Designing a minibinder against a DUF2390 protein

The target is a DUF2390 domain-containing protein from an uncultured Shewanella species, and the sequence used may be just one domain of it.

Target sequence: MEKAHTHSLNWLRSHLKPTLWAECDVLYARDPKGYITLQDTYQLNVNLLLLAQWLDNLHIEHQSLILNTAIWSELNSKVKAHDQNALIPYRQHRRASKSRLSASQYQHMLKKELLLERQTQQFILTELDVILQHADNKDINITPIENINRQTADSEQINHSRNADAYLSLFS

The site is mostly helical and mixes charged side chains with leucines and tyrosines. The binder has 67 residues and meets it with two helices and an acidic tail.

Starting binder: DEEEEELEELRAVFEEDIEFVQKLAKNNGNPEVTQFLLDVIIYEFQEVLSSSSDSDDDDDDYYFSDD

Co-folded model of the target and the binder:
Amino acid sequence: MEKAHTHSLNWLRSHLKPTLWAECDVLYARDPKGYITLQDTYQLNVNLLLLAQWLDNLHIEHQSLILNTAIWSELNSKVKAHDQNALIPYRQHRRASKSRLSASQYQHMLKKELLLERQTQQFILTELDVILQHADNKDINITPIENINRQTADSEQINHSRNADAYLSLFS
Amino acid sequence: DEEEEELEELRAVFEEDIEFVQKLAKNNGNPEVTQFLLDVIIYEFQEVLSSSSDSDDDDDDYYFSDD
């Protein structure tokens, strides 16, 4: 039991590489307006939602690995605090500058904002890795894919069947 | 002369960003944040100067739509 949990944790941590964001870009591209609508409606972080969806697509030897709501809450709080330092102020600056800039000039600000978003993406992976270093059996559910059909009976608890649902539950 | 006009446009963006960083440093007081922002601004400036092509492969408008 502890060996299986440690194996899955180590496997997940080994897959928290910056290249996963390219896979998230594929997810985002399927419905960009949908993600923006969710962001605007719930004030959620699209990078965290995409990460949660990426984790839901990540199957380790026929098992789904689901982080509990407390992990998502901690990660979300750290990311919000991080973004207040540079990304959010720069975004406000970019938007305030739009009327004084040509379209080409405005694109240069968008590129700098993209660099700041990539820093946030790296921050997310670093902080999640730290959280997972200290995780135990209670923080992470490892569910065989074949058992997903059996867990619809009691869905009110904090044991969500998907990471995306766990993250979204923070915003109800 | 198109090159000179492009450099003047780039300089205007650089000046807008530098004014922003100066205001942020005055209000925030965290030198690590200030230095990080300066590094990003300088990096993008240097990338434009060193590149003849400004590819939009990494255009990210969709994550944070403009109002």
């Amino acid at each position: 039991m502890e060996k299986a949990h440690t194996h899955s944790l180590n496997w997940l941590r080994s897959h928290l590489k910056p290249t996963l964001w390219a896979e998230c870009d594929v997810l985002y591209a399927r419905d960009p307006k949908g993600y923006i609508t969710l962001q605007d409606t719930y004030q959620l972080n699209v990078n965290l939602l995409l990460l949660a969806q990426w984790l839901d697509n990540l199957h380790i030897e026929h098992q789904s690995l689901i982080l509990n709501t407390a992990i998502w809450s901690e990660l979300n709080s750290k990311v919000k605090a991080h973004d207040q330092n540079a990304l959010i102020p720069y975004r406000q600056h970019r938007r305030a500058s739009k009327s004084r800039l040509s379209a080409s000039q405005y694109q240069h600000m968008l590129k700098k904002e993209l660099l700041l978003e990539r820093q946030t993406q790296q921050f997310i992976l670093t902080e999640l890795d730290v959280i997972l270093q200290h995780a135990d059996n209670k923080d992470i559910n490892i569910t065989p894919i074949e058992n997903i059909n059996r867990q619809t009976a009691d869905s009110e608890q904090i044991n969500h069947s998907r990471n995306a649902d766990a993250y979204l539950s923070l915003f109800s | 002369d198109e090159e000179e006009e492009e450099l003047e446009e780039l300089r205007a963006v650089f000046e807008e960003d530098i004014e922003f960083v100066q205001k942020l440093a005055k209000n925030n007081g965290n030198p690590e944040v200030t230095q990080f922002l300066l590094d990003v601004i300088i990096y993008e400036f240097q990338e434009v100067l060193s590149s003849s092509s400004d590819s939009d492969d990494d255009d990210d408008d969709y994550y944070f739509s403009d109002d």

The binder's first helix lies against target Y90, H93 and Q105, its second against H108, K112, L115 and L116, and its tail reaches Y28 and R94. All structures, and every rise or fall in binding, are computed predictions that no measurement has checked. Each trial edits the incumbent, the best design so far.

Problem: What happens with D66S, near the tip of the binder's tail?

Solution: The modelled interface improves, and D66S is carried forward. The aspartate makes a salt bridge with target R94 and a hydrogen bond to Y106. Serine instead hydrogen-bonds to target D40 and R95, with backbone bonds to R94 and R95. A small neutral hydroxyl probably suits a spot bordered by both charges.

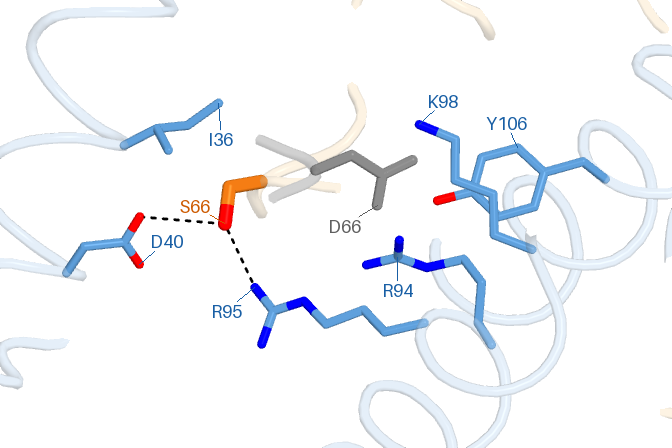
D66S, with the old side chain gray, the new one orange, and target residues including D40, R94 and R95 blue. Throughout, dashed lines are the polar contacts of just the one model drawn; the description keeps to bonds found in a majority of the models.

Problem: How does the binder fare with E9D and E32K in its helices and F64Y in its tail?

Solution: It underperforms in silico, so the incumbent stays. D9 hydrogen-bonds to target S104 and Q105, Y64 adds a bond to target D25, and position 32 has no lasting partner either way. Meanwhile, binder V48 leaves target H108, and S66 loses its backbone bond to R94. No single edit can be blamed.

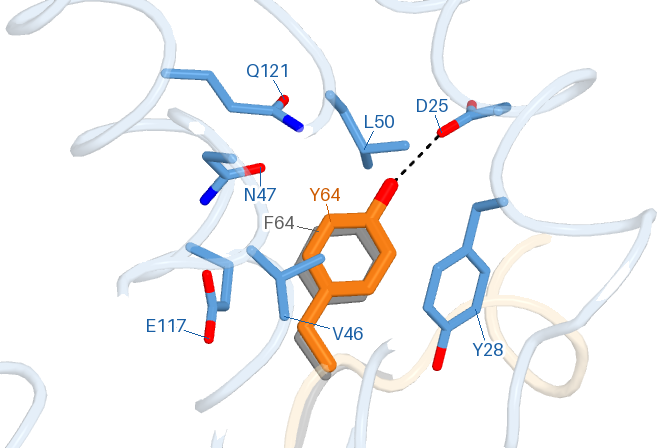
F64Y among target D25, Y28, N47 and E117.

Problem: Does I41V, which removes one carbon from the second helix, matter?

Solution: Predicted affinity is far lower, and I41 stays. Both side chains rest against target K112, although binder E44 loses touch with K111. Isoleucine may fill the space along the lysine's hydrocarbon stem better, but the contacts do not explain so large a drop.

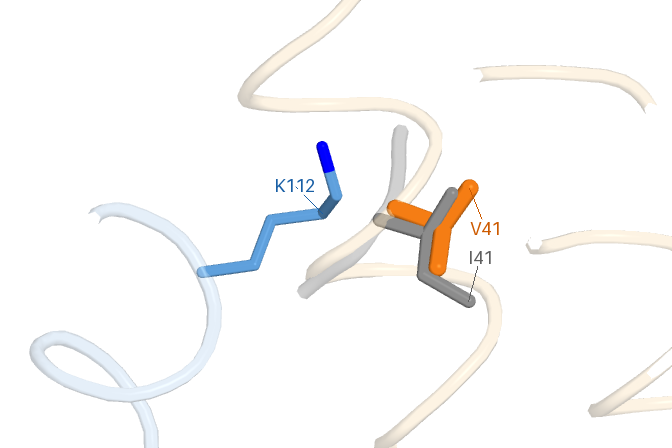
I41V beside target K112.

Problem: What about D39G in the second helix, with D60N and Y62V in the tail?

Solution: Predicted affinity is about the same, and the edits are not kept. Positions 39 and 60 hold no steady contact before or after. V62 meets target D25 and Y28 as the tyrosine does, suggesting that the ring is dispensable.

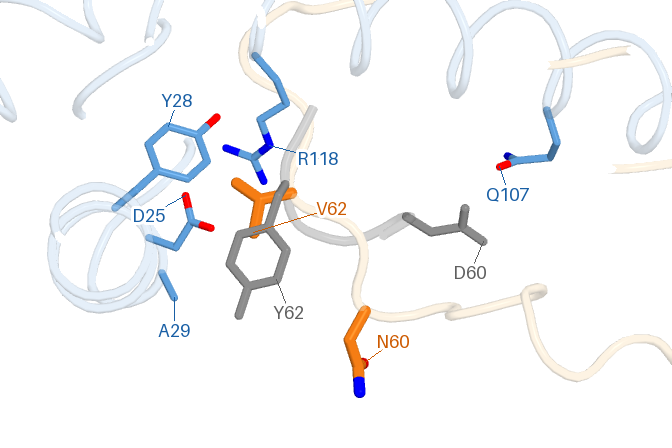
Y62V and D60N, with target D25, Y28 and R118.

Problem: Suppose D67N removes the side-chain charge of the binder's terminal residue. What follows?

Solution: The modelled interface deteriorates, and D67 remains. Aspartate forms salt bridges with target R94 and K98 and a hydrogen bond to Y106, whereas asparagine only grazes Q39, N45 and R91. The charge seems to anchor the tail at this basic patch.

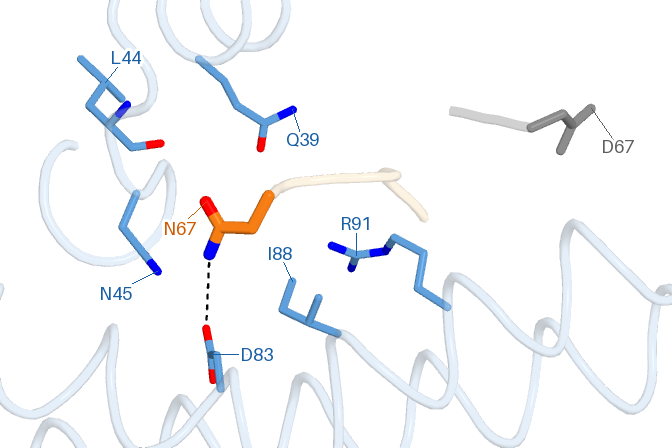
D67N near target Q39, N45 and R91, with the old binder laid onto the new pose.

Problem: How does the tail respond to Y63P?

Solution: By the model, this variant is less likely to bind, and it is set aside. Proline keeps contact with target L110 and adds E113, but the backbone hydrogen bond to Y28 disappears, as does the bond from binder S65 to E113. Its rigid ring may reposition the neighbouring residues.

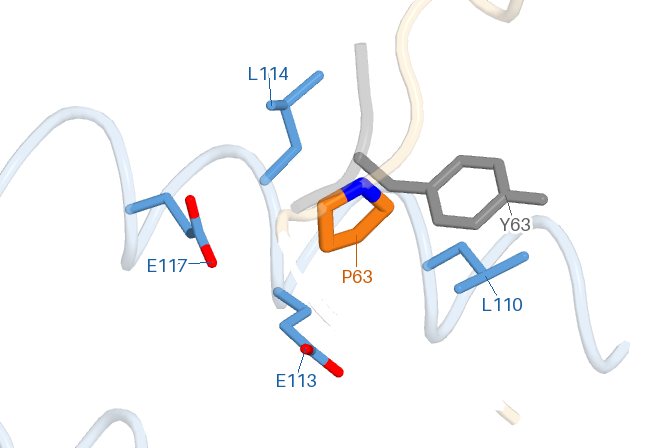
Y63P with target L110, E113 and L114.

Problem: What if D60N and Y62V are combined with V33A in the second helix?

Solution: The trio outperforms the incumbent in silico and is carried forward with D66S. A33 still touches target N85, V62 keeps Y28 but not D25, and N60 has no regular partner. Binder N28 and N30 now reach target N85, and L24 reaches P89, while F36 and L37 leave target A86. The smaller alanine may let this region settle closer, though V33A is not tested alone.

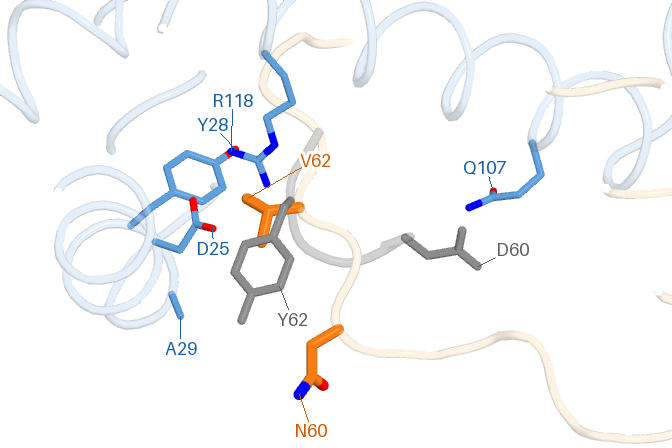
Y62V and D60N, with target D25, Y28 and Q107.

Problem: What comes of E9D in the first helix, with D59S and D67N in the tail?

Solution: The combination is expected to reduce affinity and is dropped. D9 preserves the contacts with target Q105, and position 59 remains unengaged. N67 makes backbone bonds to target R94 and Y106 but loses the K98 salt bridge. That fits the result for D67N alone, although the other edits may contribute.

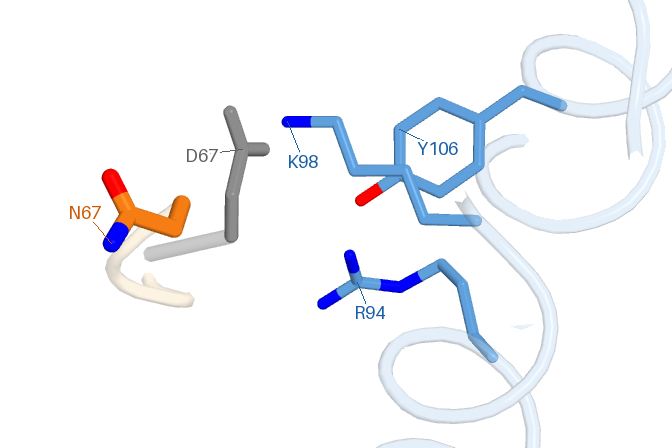
D67N with target R94, K98 and Y106.

Problem: What does V40P do in the middle of the second helix?

Solution: The design is far less likely to bind, by the model, and V40 stays. Valine nestles against target K112 and L115, while the proline variant cannot be placed reliably, leaving no new contacts to read. Proline lacks the amide hydrogen that a helix needs and probably distorts this one.

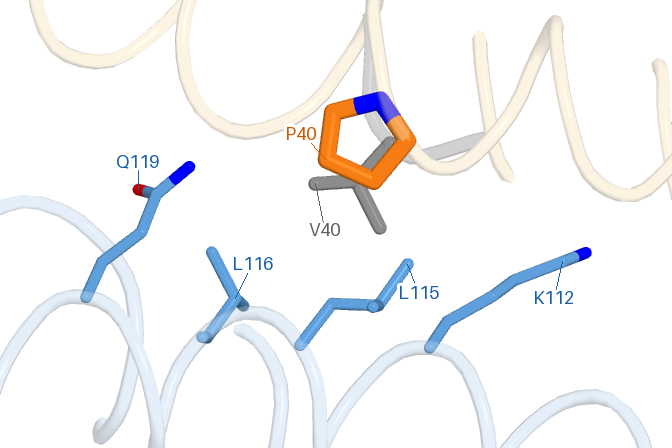
V40P with target K112, L115, L116 and Q119.

Problem: How does the tail edit F64Y perform by itself?

Solution: It ties with the incumbent in silico and is not adopted. Either ring lies against target Y28, N47 and E117, with a backbone bond to Q39. The hydroxyl adds a hydrogen bond to target D25, which perhaps only repays the cost of leaving water.

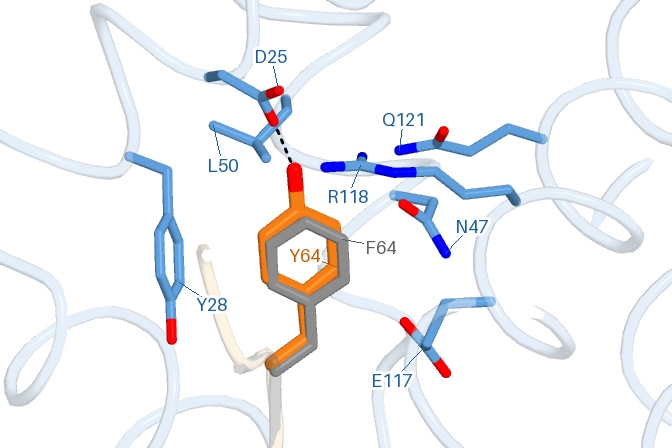
F64Y beside target D25, Y28, N47 and E117.

Problem: E44Y swaps an acid for an aromatic ring in the second helix. What is the effect?

Solution: Predicted affinity hardly moves, so E44 remains. Tyrosine keeps the hydrogen bond to target H108 and gives up the K112 salt bridge, while extending its packing to K111 and L115. The broader contact may offset the lost charge pair.

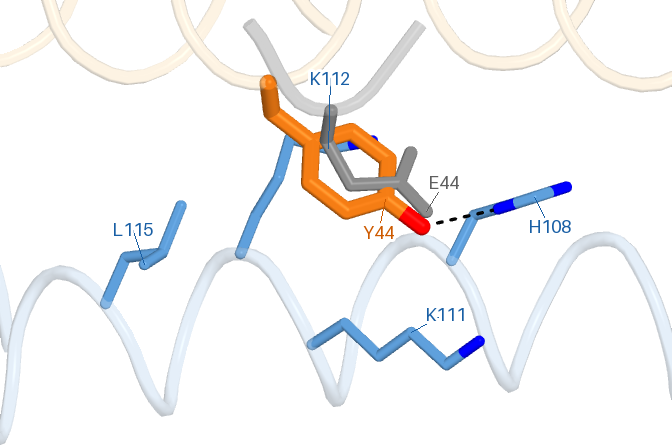
E44Y among target H108, K111, K112 and L115.

Problem: Does the added bulk of A12I in the first helix change anything?

Solution: The modelled interface is no better or worse, and A12 stays. Both residues merely brush target Q105, so the extra carbons apparently find little to bury against.

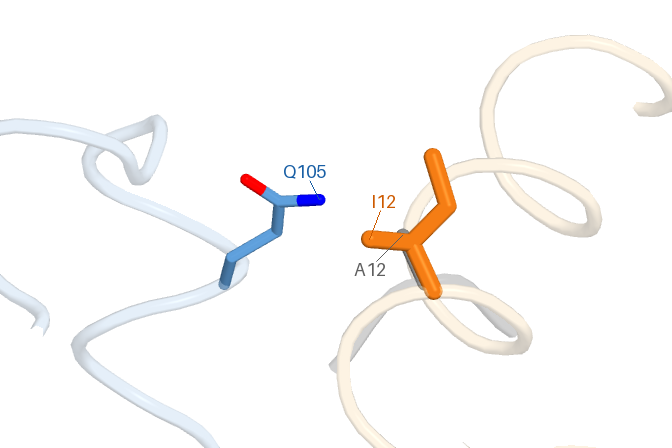
A12I near target Q105.

Problem: What does E9D do alone in the first helix?

Solution: Affinity is expected to hold level, and E9 is retained. Both acids touch target Q105 and bond to it through the backbone, which may be why length matters little. E9D and F64Y are thus each neutral alone, but the incumbent has changed, so their earlier result with E32K cannot be pinned on the lysine.

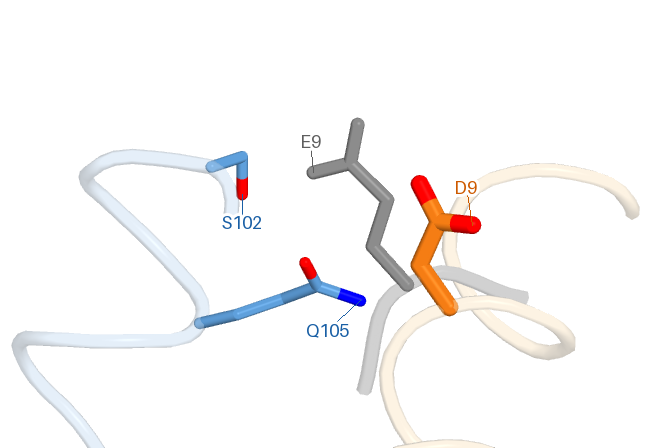
E9D with target S102 and Q105.

Problem: Where do F36D in the second helix and S65K and S66E in the tail take the design?

Solution: The modelled interface deteriorates sharply, and none is kept. D36 loses the phenylalanine's packing against target L116 and scarcely reaches Q119. K65 forfeits hydrogen bonds to target R91, R94 and E113 and brings a positive charge near R95. E66 loses the serine's bonds to target D40, R94 and R95. Each change is plausibly costly, but their shares cannot be separated.

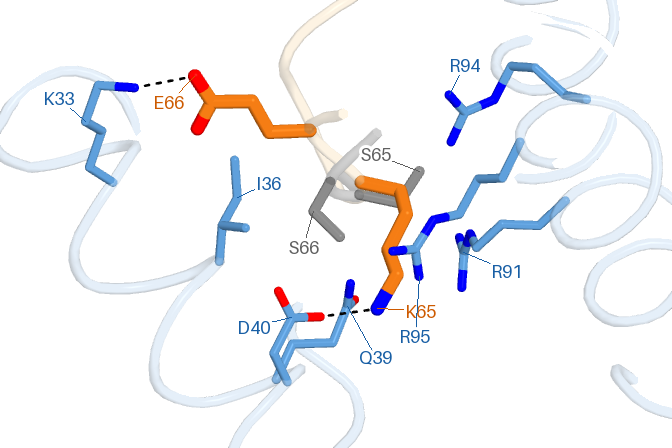
S65K and S66E, with target D40, R91, R94 and R95.

Problem: How does Y63P behave now that its neighbour in the tail is V62?

Solution: This time predicted affinity is essentially unchanged, and Y63 stays. Proline loses the bonds to target Y28 and Q107 but sits against L110, E113 and L114. Binder D61 gains a salt bridge with target R118, and F64 reaches V46 and L50. These gains may compensate, making the cost of proline depend on its surroundings.

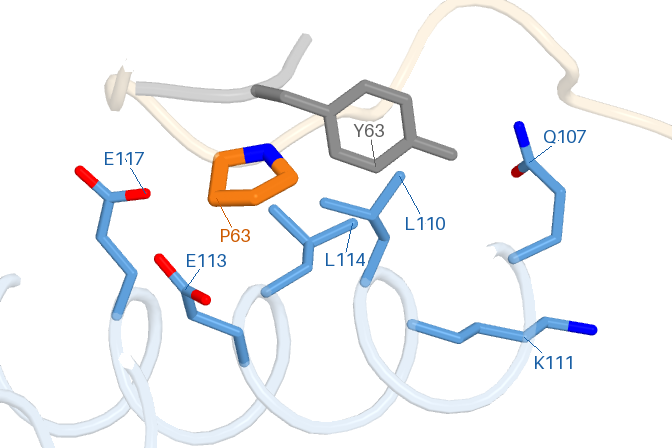
Y63P with target Q107, L110, E113 and L114.

Problem: What happens when D17E lengthens an acid in the first helix?

Solution: The variant is about as likely to bind, by the model, and D17 remains. Glutamate keeps the hydrogen bond to target Y90 and the K112 salt bridge. Binder E16 takes over the bond to target H93, while E9 and L10 lose their contacts. Preserving the polar network may be enough.

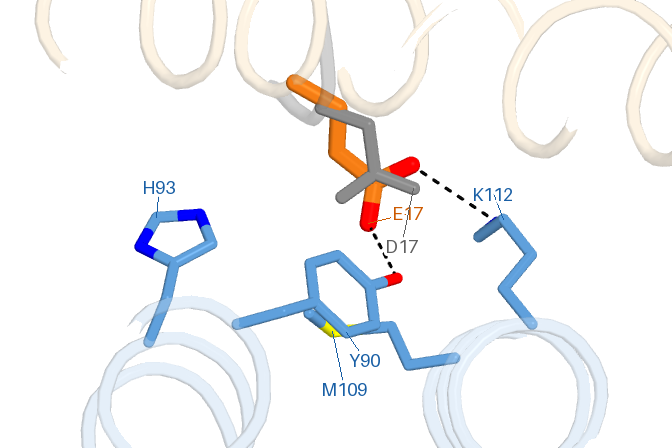
D17E among target Y90, H93 and K112.

Problem: In the second helix, how does Y43L compare?

Solution: Predicted affinity is lower, so the tyrosine stays. Y43 leans on target L115, whereas leucine makes no lasting contact. Although hydrophobic, it probably lacks the reach.

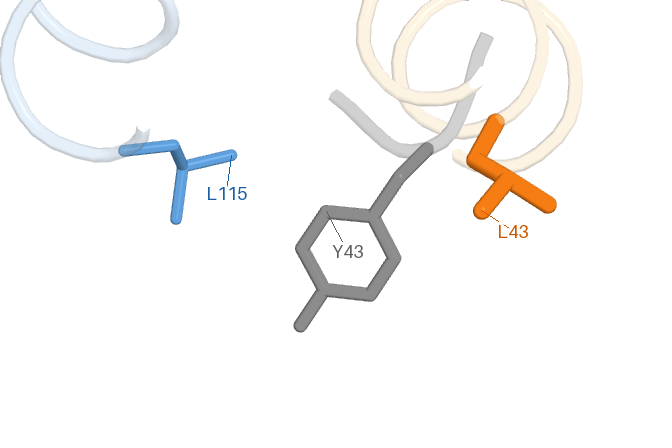
Y43L beside target L115.

Problem: What results from L10M in the first helix, N30H in the connecting loop and F64E in the tail?

Solution: The set underperforms by a wide margin in silico and is discarded. M10 still touches target H108, and H30 adds a hydrogen bond to N85. E64, however, loses the contacts with target Y28, Q39, N47 and E117 and only skims I36. Replacing a packed ring with a charge near target E117 is the likeliest cause, though that edit is not isolated.

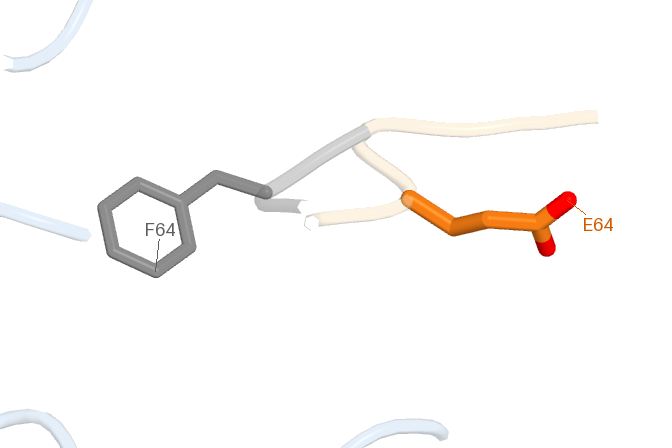
F64E, with the old binder laid onto the new pose and no target residue drawn.

Problem: What follows when F20L takes a ring out of the first helix?

Solution: The two designs perform alike in silico, and F20 is retained. Leucine loses target P89 but still covers Y90 and H93, which appears sufficient.

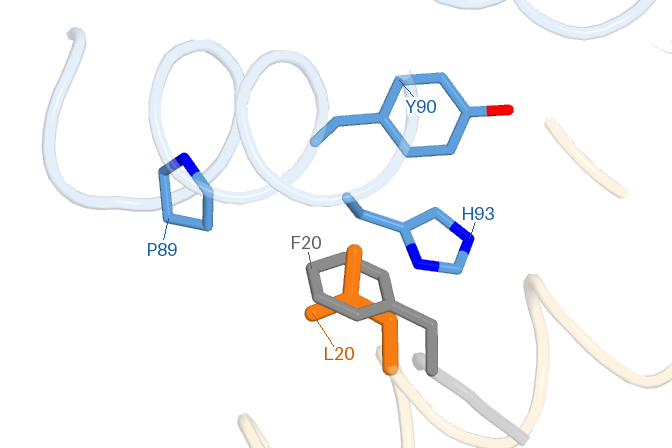
F20L with target P89, Y90 and H93.

The best design overall comes from the seventh trial and carries V33A, D60N, Y62V and D66S. Its predicted affinity is far higher than that of the starting binder, and its interface is modelled with confidence.

Final binder: DEEEEELEELRAVFEEDIEFVQKLAKNNGNPEATQFLLDVIIYEFQEVLSSSSDSDDDDNDVYFSSD

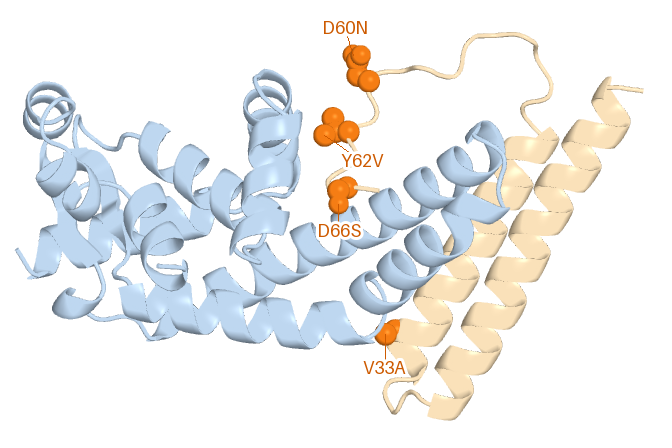
The final complex, with the target pale blue, the binder pale orange and the side chains that differ from the start as orange spheres.

What, then, does this target want? Along target K112, L115 and L116, the predictions favor an unbroken helix with hydrophobic side chains of adequate reach: binder V40, I41, Y43 and probably F36. Alanine at binder position 33 is favored in company with N60 and V62. Elsewhere on the binder's helices there is latitude, with either acid at 9 and 17, phenylalanine or leucine at 20, and glutamate or tyrosine at 44.

In the tail, the predictions favor an aromatic ring at 64 against target Y28 and N47, a small hydrogen-bonding serine at 66 and perhaps 65, and a negative charge at 67 beside target K98. They argue against proline at binder position 40, shorter side chains at 41 and 43, and neutralizing 67. Less certainly, because those edits come in groups, they also discourage charges at 36, 64, 65 and 66.